The target is dihydrodipicolinate reductase from Roseobacteraceae.

Target sequence: MPKTLFSTTLALMLLTTSALAQDFDRIDSEPEFRALALDKTLYLGDTQVTVHDKGAMTVVFKGKEITGTWQWEDGFFCRILKSYSTKADCQLWEYDGTDFRIARDKGNGQAFVYTVQPE

Starting antibody Fv, numbered sequentially along each chain: VH: QVQLQQSGPRLVRPSQTLSLTCAISGDSIDNFEHAWNWIRQSPSRGLEWLGYTLTDKDVHNDYAVSVKSRITVNPDTSRNQFTLQLNSVTPEDTALYYCARDSMEYGFEYWGQGTLVTVSS VL: QSALTQPASVSGSPGQSITISCTGTSSDIGRGNDVSWYQQHPDKAPKVLLYYVNQRASGVSSRFSGSKSGNTASLTISGLQAEDQADYHCSSQLSKSKEVFGGGTKLTVL

Every structure and binding outcome here comes from computation, not experiment.

## Variant 1: heavy M104H/Y106M

Heavy Met104 rests against target Val59 and Phe61, and heavy Tyr106 against target Phe112. As a result of M104H/Y106M, predicted affinity falls sharply. No reliable pose emerges. Polar histidine may suit the hydrophobic patch poorly, but the two edits are not separated.

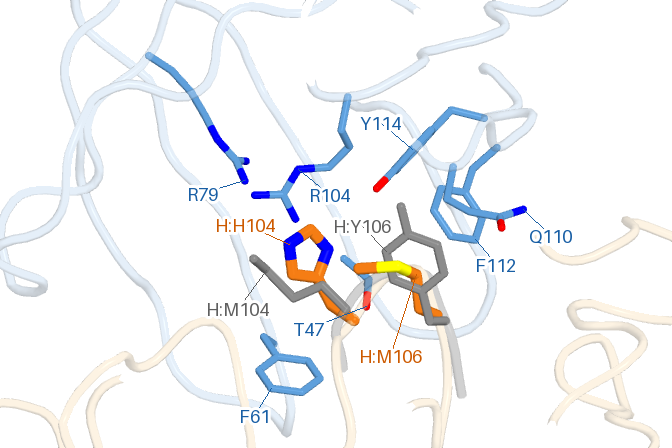
Heavy M104H/Y106M near target Phe61 and Phe112, with old side chains gray, new ones orange and target residues blue. Each close-up shows one of several predicted models, with close polar atoms joined by dashes; the text follows the consensus of the predictions, so the two can differ.

## Variant 2: heavy Y52W/E105V

Heavy Tyr52 touches target Lys62. Heavy Glu105 contacts the target's Leu44 and Phe112, salt-bridges to Arg104 and hydrogen-bonds to Tyr114. With Y52W/E105V in place, the binder is predicted to fall far short of the incumbent. Its placement is uncertain. Valine cannot make glutamate's polar bonds, a plausible cost, though tryptophan's bulk may also matter.

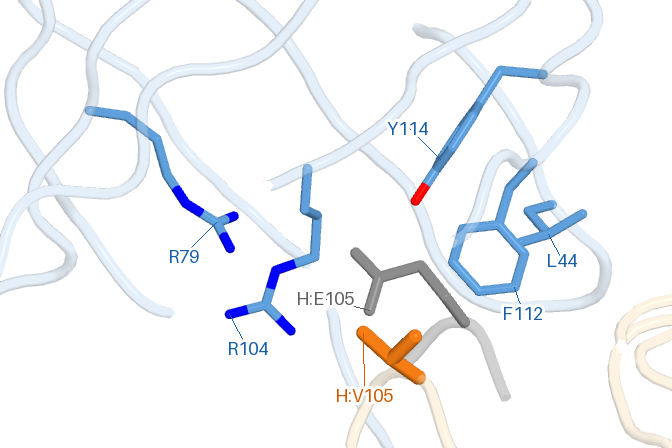
Heavy E105V near target Leu44, Arg104, Phe112 and Tyr114.

## Variant 3: light R56Q/K96Q

Light Arg56 hydrogen-bonds through its backbone to target Gln110, while light Lys96 grazes target Asp46. The computed call on R56Q/K96Q is neutral, so the incumbent stays. Gln56 keeps the bond, presumably because it needs no particular side chain. Gln96 has no lasting contact, and heavy His60 loses its hydrogen bond to target Lys64.

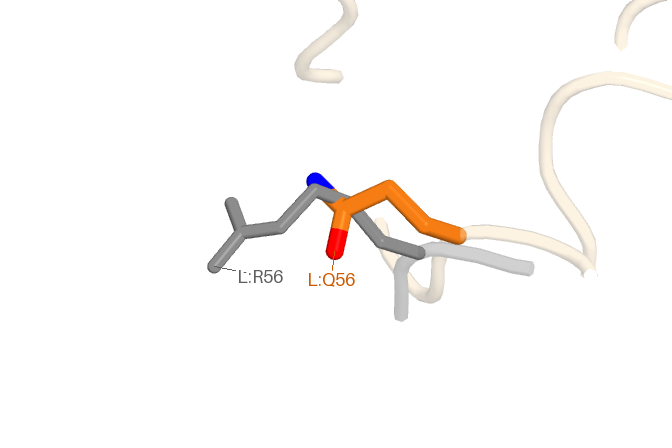
Light R56Q, with no target residue near enough to draw.

## Variant 4: heavy E33Y/D56Y

Heavy Glu33 touches target Leu81 and pairs with target Arg104; heavy Asp56 only brushes target Ser83. The sequence containing E33Y/D56Y is predicted to bind far more loosely. There is no dependable structure to inspect, but removing two negative charges may weaken attraction to a basic part of the target.

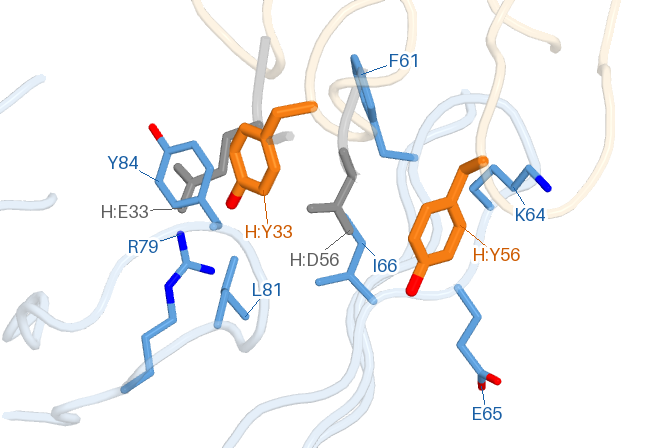
Heavy E33Y/D56Y near target Arg79, Leu81 and Tyr84.

## Variant 5: heavy D30R/M104L

Heavy Asp30 scarcely reaches target Tyr84, and heavy Met104 lies on target Val59 and Phe61. Following D30R/M104L, modelled binding is enhanced, and this variant becomes the incumbent.

Arg30 now lies against Tyr84, as does heavy Ser28. Leu104 keeps Phe61 and adds a backbone hydrogen bond to target Thr47. Light Arg31 gains a salt bridge to target Asp46, although heavy Glu33 loses its bridge and heavy Asn31 its hydrogen bond to Tyr84. Arginine's longer reach and leucine's hydrophobic fit could both contribute.

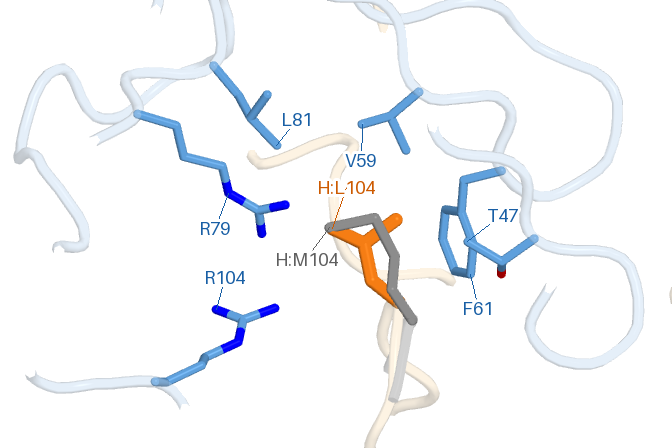
Heavy M104L near target Thr47, Val59 and Phe61.

## Variant 6: light S97T

Light Ser97, in CDR-L3, sits against target Lys62. According to the prediction, S97T makes the binder better at holding the target, and it is carried forward. Thr97 keeps the same partner. Elsewhere, heavy Leu104 reaches target Val59, and light Asn33 and Tyr51 reach target Glu119 and Gln110, respectively. The branched side chain may steady the loop and help seat the wider interface.

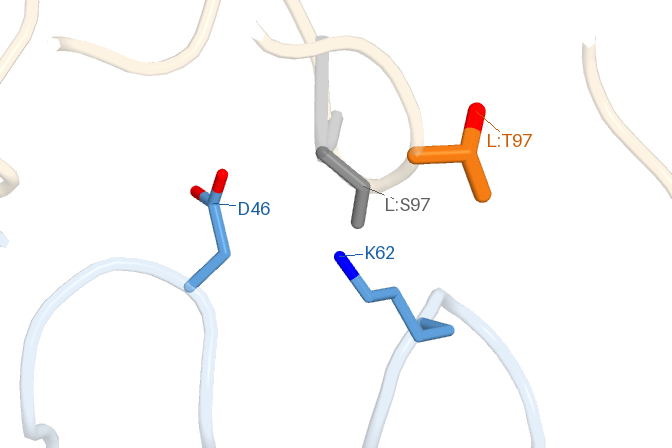
Light S97T near target Asp46 and Lys62.

## Variant 7: heavy F32V/L54W

Heavy Phe32, in CDR-H1, contacts target Ile66, Lys82 and Ser83. Heavy Leu54, in CDR-H2, contacts target Phe61 and Lys62. As a result of F32V/L54W, predicted affinity increases greatly, giving a new incumbent.

Val32 fits against the target's Ile66, Leu81 and Ser83, with a backbone hydrogen bond to Ser83, while Trp54 spans its Phe61, Lys62, Lys64 and Ile66. Heavy Arg30 also bonds to Ser83, and heavy Glu33 bridges target Arg79 and Arg104. The broad indole probably covers more nonpolar surface while the smaller valine lets CDR-H1 settle, but neither edit is tested alone.

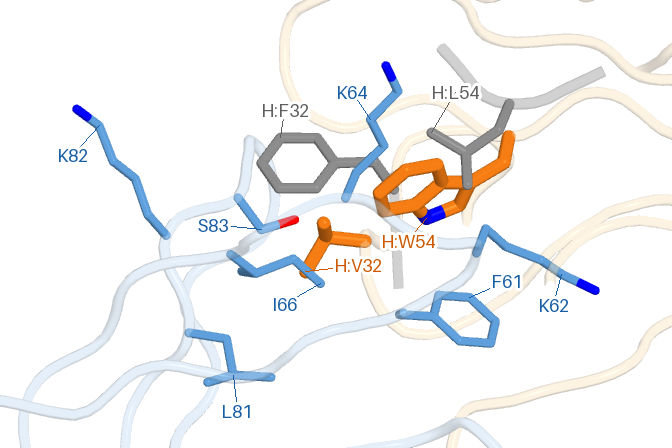
Heavy F32V/L54W near target Phe61, Lys64, Ile66 and Ser83.

## Variant 8: light K96Y

In the incumbent, light Lys96 lies against target Asp46 and Gly63. With K96Y in place, the binder is predicted to underperform the incumbent by a wide margin. Tyr96 touches the same residues, so the contacts do not explain the drop. A rigid ring may be awkward beside these target loops.

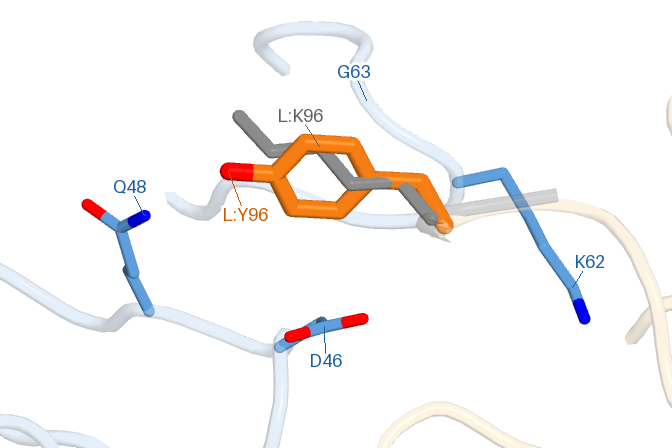
Light K96Y near target Asp46, Lys62 and Gly63.

## Variant 9: heavy A35V/Y106T, light Y52V

Heavy Ala35 touches target Phe61, heavy Tyr106 touches target Gln110 and Phe112, and light Tyr52 covers target Leu44, Gly45 and Phe112. The computed call on these edits is unfavorable. Val35 adds target Lys62, but Thr106 keeps only Phe112 and Val52 only Leu44. Backbone hydrogen bonds to target Ser83 and Gln110 also disappear. Reduced coverage around Leu44 and Phe112 may outweigh the gains.

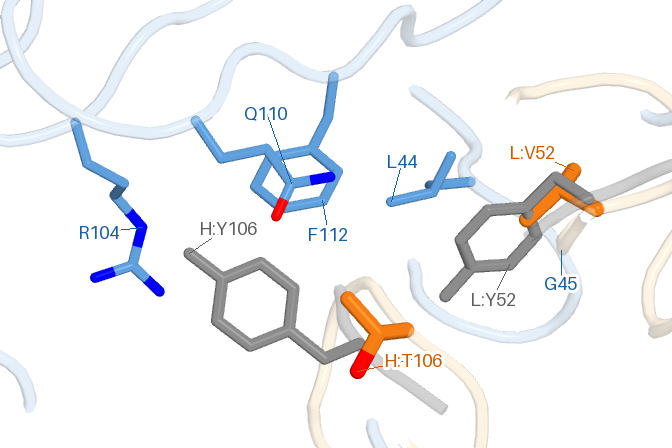
Light Y52V and heavy Y106T near target Leu44, Gly45, Gln110 and Phe112.

## Variant 10: heavy S103T/E105N

Heavy Ser103 skims target Phe61. Heavy Glu105 lies among target Leu44, Phe112 and Tyr114, bonding to the last and to target Arg104. The sequence containing S103T/E105N is expected to bind much more loosely. Asn105 trades those partners for target Phe61 and Lys62, and Thr103 hardly reaches Arg104. The lost salt bridge is a likely cause, though threonine may add to the cost.

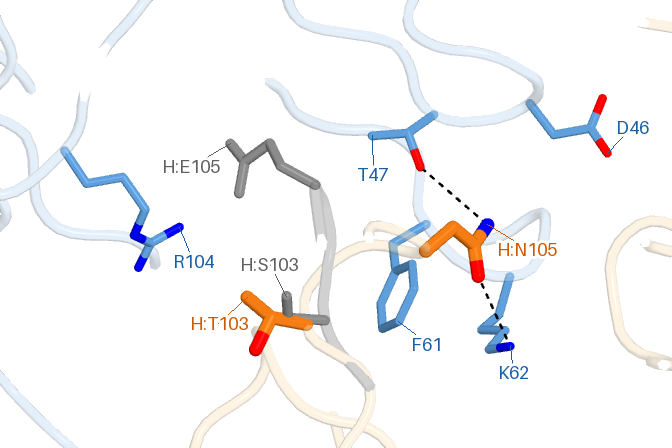
Heavy S103T/E105N near target Phe61, Lys62 and Arg104, with the old binder laid onto the new pose.

## Variant 11: heavy Y106M

Heavy Tyr106, in CDR-H3, leans on target Gln110 and Phe112. Following Y106M, predicted binding is essentially unaltered, and the incumbent stays. Met106 keeps both contacts, so the ring seems dispensable. This points toward M104H as the problem in variant 1, although the background differs.

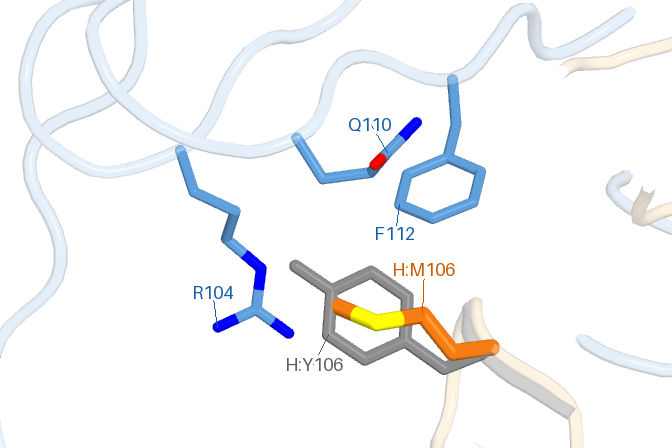
Heavy Y106M near target Arg104, Gln110 and Phe112.

## Variant 12: heavy D102E/Y106R, light K96S

Heavy Asp102 salt-bridges to target Lys62, heavy Tyr106 contacts target Gln110 and Phe112, and light Lys96 contacts target Asp46 and Gly63. According to the prediction, these edits make the binder better at holding the target, and all three are kept.

Glu102 preserves the bridge. Ser96 nestles against Asp46 and Lys62 and makes a backbone hydrogen bond to Asp46, perhaps because its small size allows a closer approach. Arg106 gives up tyrosine's packing and sits near the like-charged Lys62, so its contacts suggest no benefit. The gain belongs to the set.

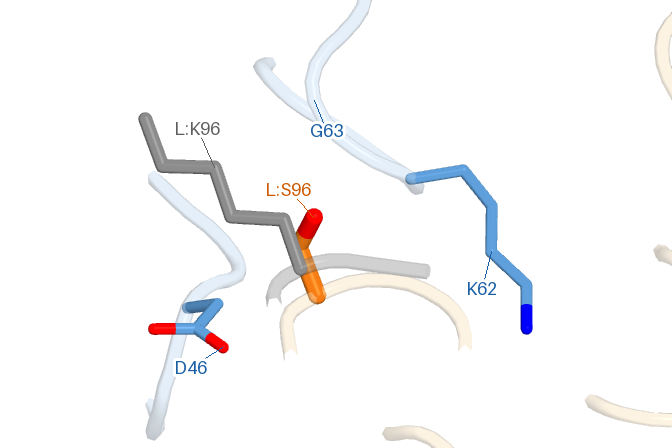
Light K96S near target Asp46, Lys62 and Gly63.

## Variant 13: heavy V32I/S103G, light Q55R

Heavy Val32 contacts target Ile66 and Ser83, and heavy Ser103 grazes target Phe61. Light Gln55 touches target Val113 and hydrogen-bonds to its backbone. As a result of these edits, predicted affinity decreases. Ile32 and Gly103 keep their partners, but Arg55 loses the hydrogen bond. That loss, or a floppier glycine-containing loop, may outweigh a new salt bridge from heavy Arg106 to target Asp46.

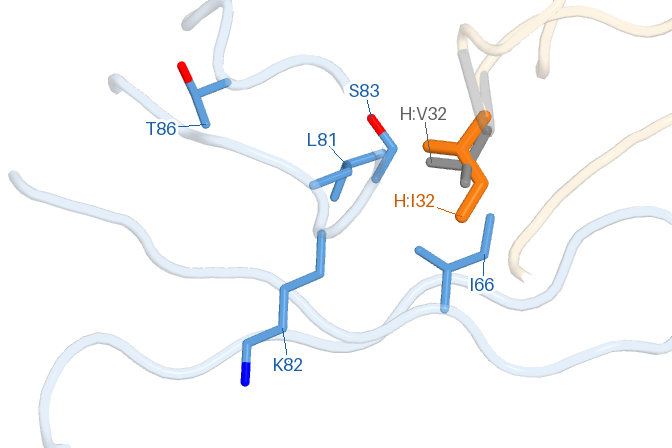
Heavy V32I near target Ile66, Leu81 and Ser83.

## Variant 14: heavy V32F/Y52Q, light S58T

Heavy Val32 meets target Ile66 and Ser83, heavy Tyr52 meets target Lys62, and light Ser58 hydrogen-bonds to target Gln110. With these edits in place, the binder is predicted to trail far behind the incumbent. No trustworthy pose results. Phenylalanine may crowd the site now that heavy Trp54 also reaches Ile66, or losing Tyr52 may be costly.

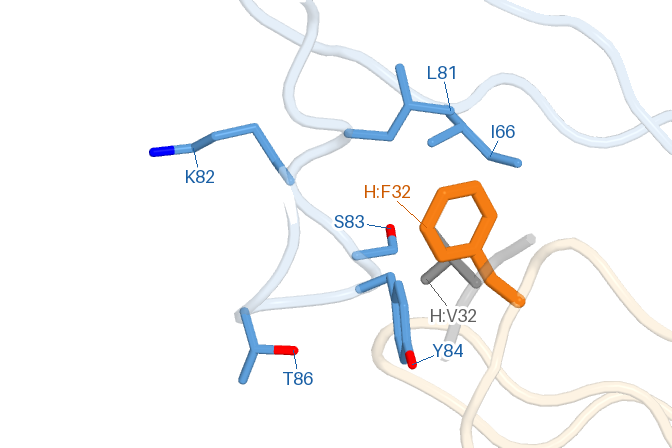
Heavy V32F near target Ile66, Leu81, Ser83 and Tyr84.

## Variant 15: heavy S103T/R106M

Heavy Ser103 lightly touches target Phe61, and heavy Arg106 lies near target Lys62. The computed call on S103T/R106M is unfavorable. Thr103 remains marginal, and Met106 finds no stable partner. Removing a like-charge pair might have helped, so the contacts leave the result unexplained. Threonine, also present in variant 10, may distort CDR-H3.

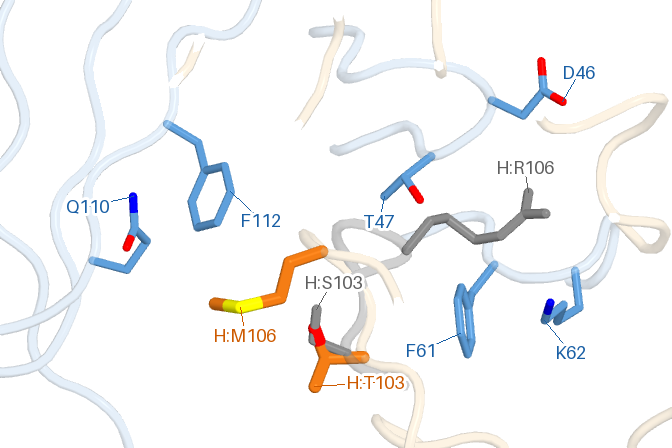
Heavy S103T/R106M near target Phe61, Lys62 and Phe112.

## What the predictions favor

The best design is variant 12, predicted to bind far better than the start. It carries heavy D30R/F32V/L54W/D102E/M104L/Y106R and light K96S/S97T.

Final sequence: VH: QVQLQQSGPRLVRPSQTLSLTCAISGDSIRNVEHAWNWIRQSPSRGLEWLGYTWTDKDVHNDYAVSVKSRITVNPDTSRNQFTLQLNSVTPEDTALYYCARESLERGFEYWGQGTLVTVSS VL: QSALTQPASVSGSPGQSITISCTGTSSDIGRGNDVSWYQQHPDKAPKVLLYYVNQRASGVSSRFSGSKSGNTASLTISGLQAEDQADYHCSSQLSSTKEVFGGGTKLTVL

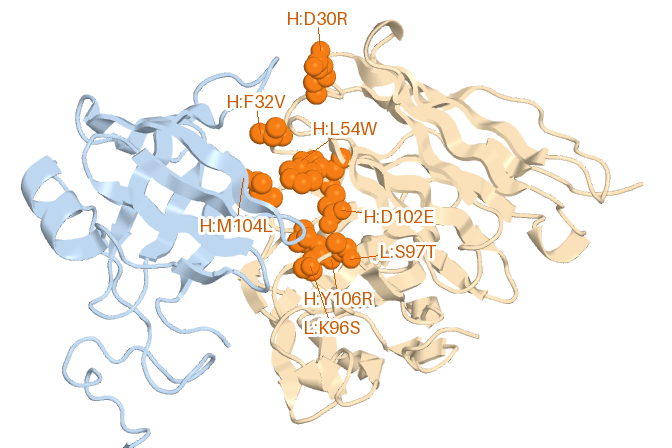
The final complex, with the target pale blue, the binder pale orange and side chains changed from the start as orange spheres.

The predictions favor hydrophobic cover over the target's Val59, Phe61 and Ile66: a broad aromatic at heavy 54, a compact valine at heavy 32 and an aliphatic residue at heavy 104. Complementary charges surround this patch. Heavy Glu33 and Glu105 meet the target's arginines, heavy Glu102 meets target Lys62, and light Arg31 meets target Asp46.

At the edges, the favored design puts heavy Arg30 on target Tyr84, light Tyr52 on target Leu44, and light Gln55 and Ser58 in hydrogen bonds to target Val113 and Gln110. CDR-L3 does best with small polar residues at light 96 and 97. Only S97T improves the prediction in isolation; the other gains come in groups.

The predictions argue against tyrosine at light 96. With less certainty, since the edits are combined, they also disfavor removing the charge at heavy 33 or 105, placing histidine at heavy 104, and replacing heavy Ser103 or either chain's Tyr52.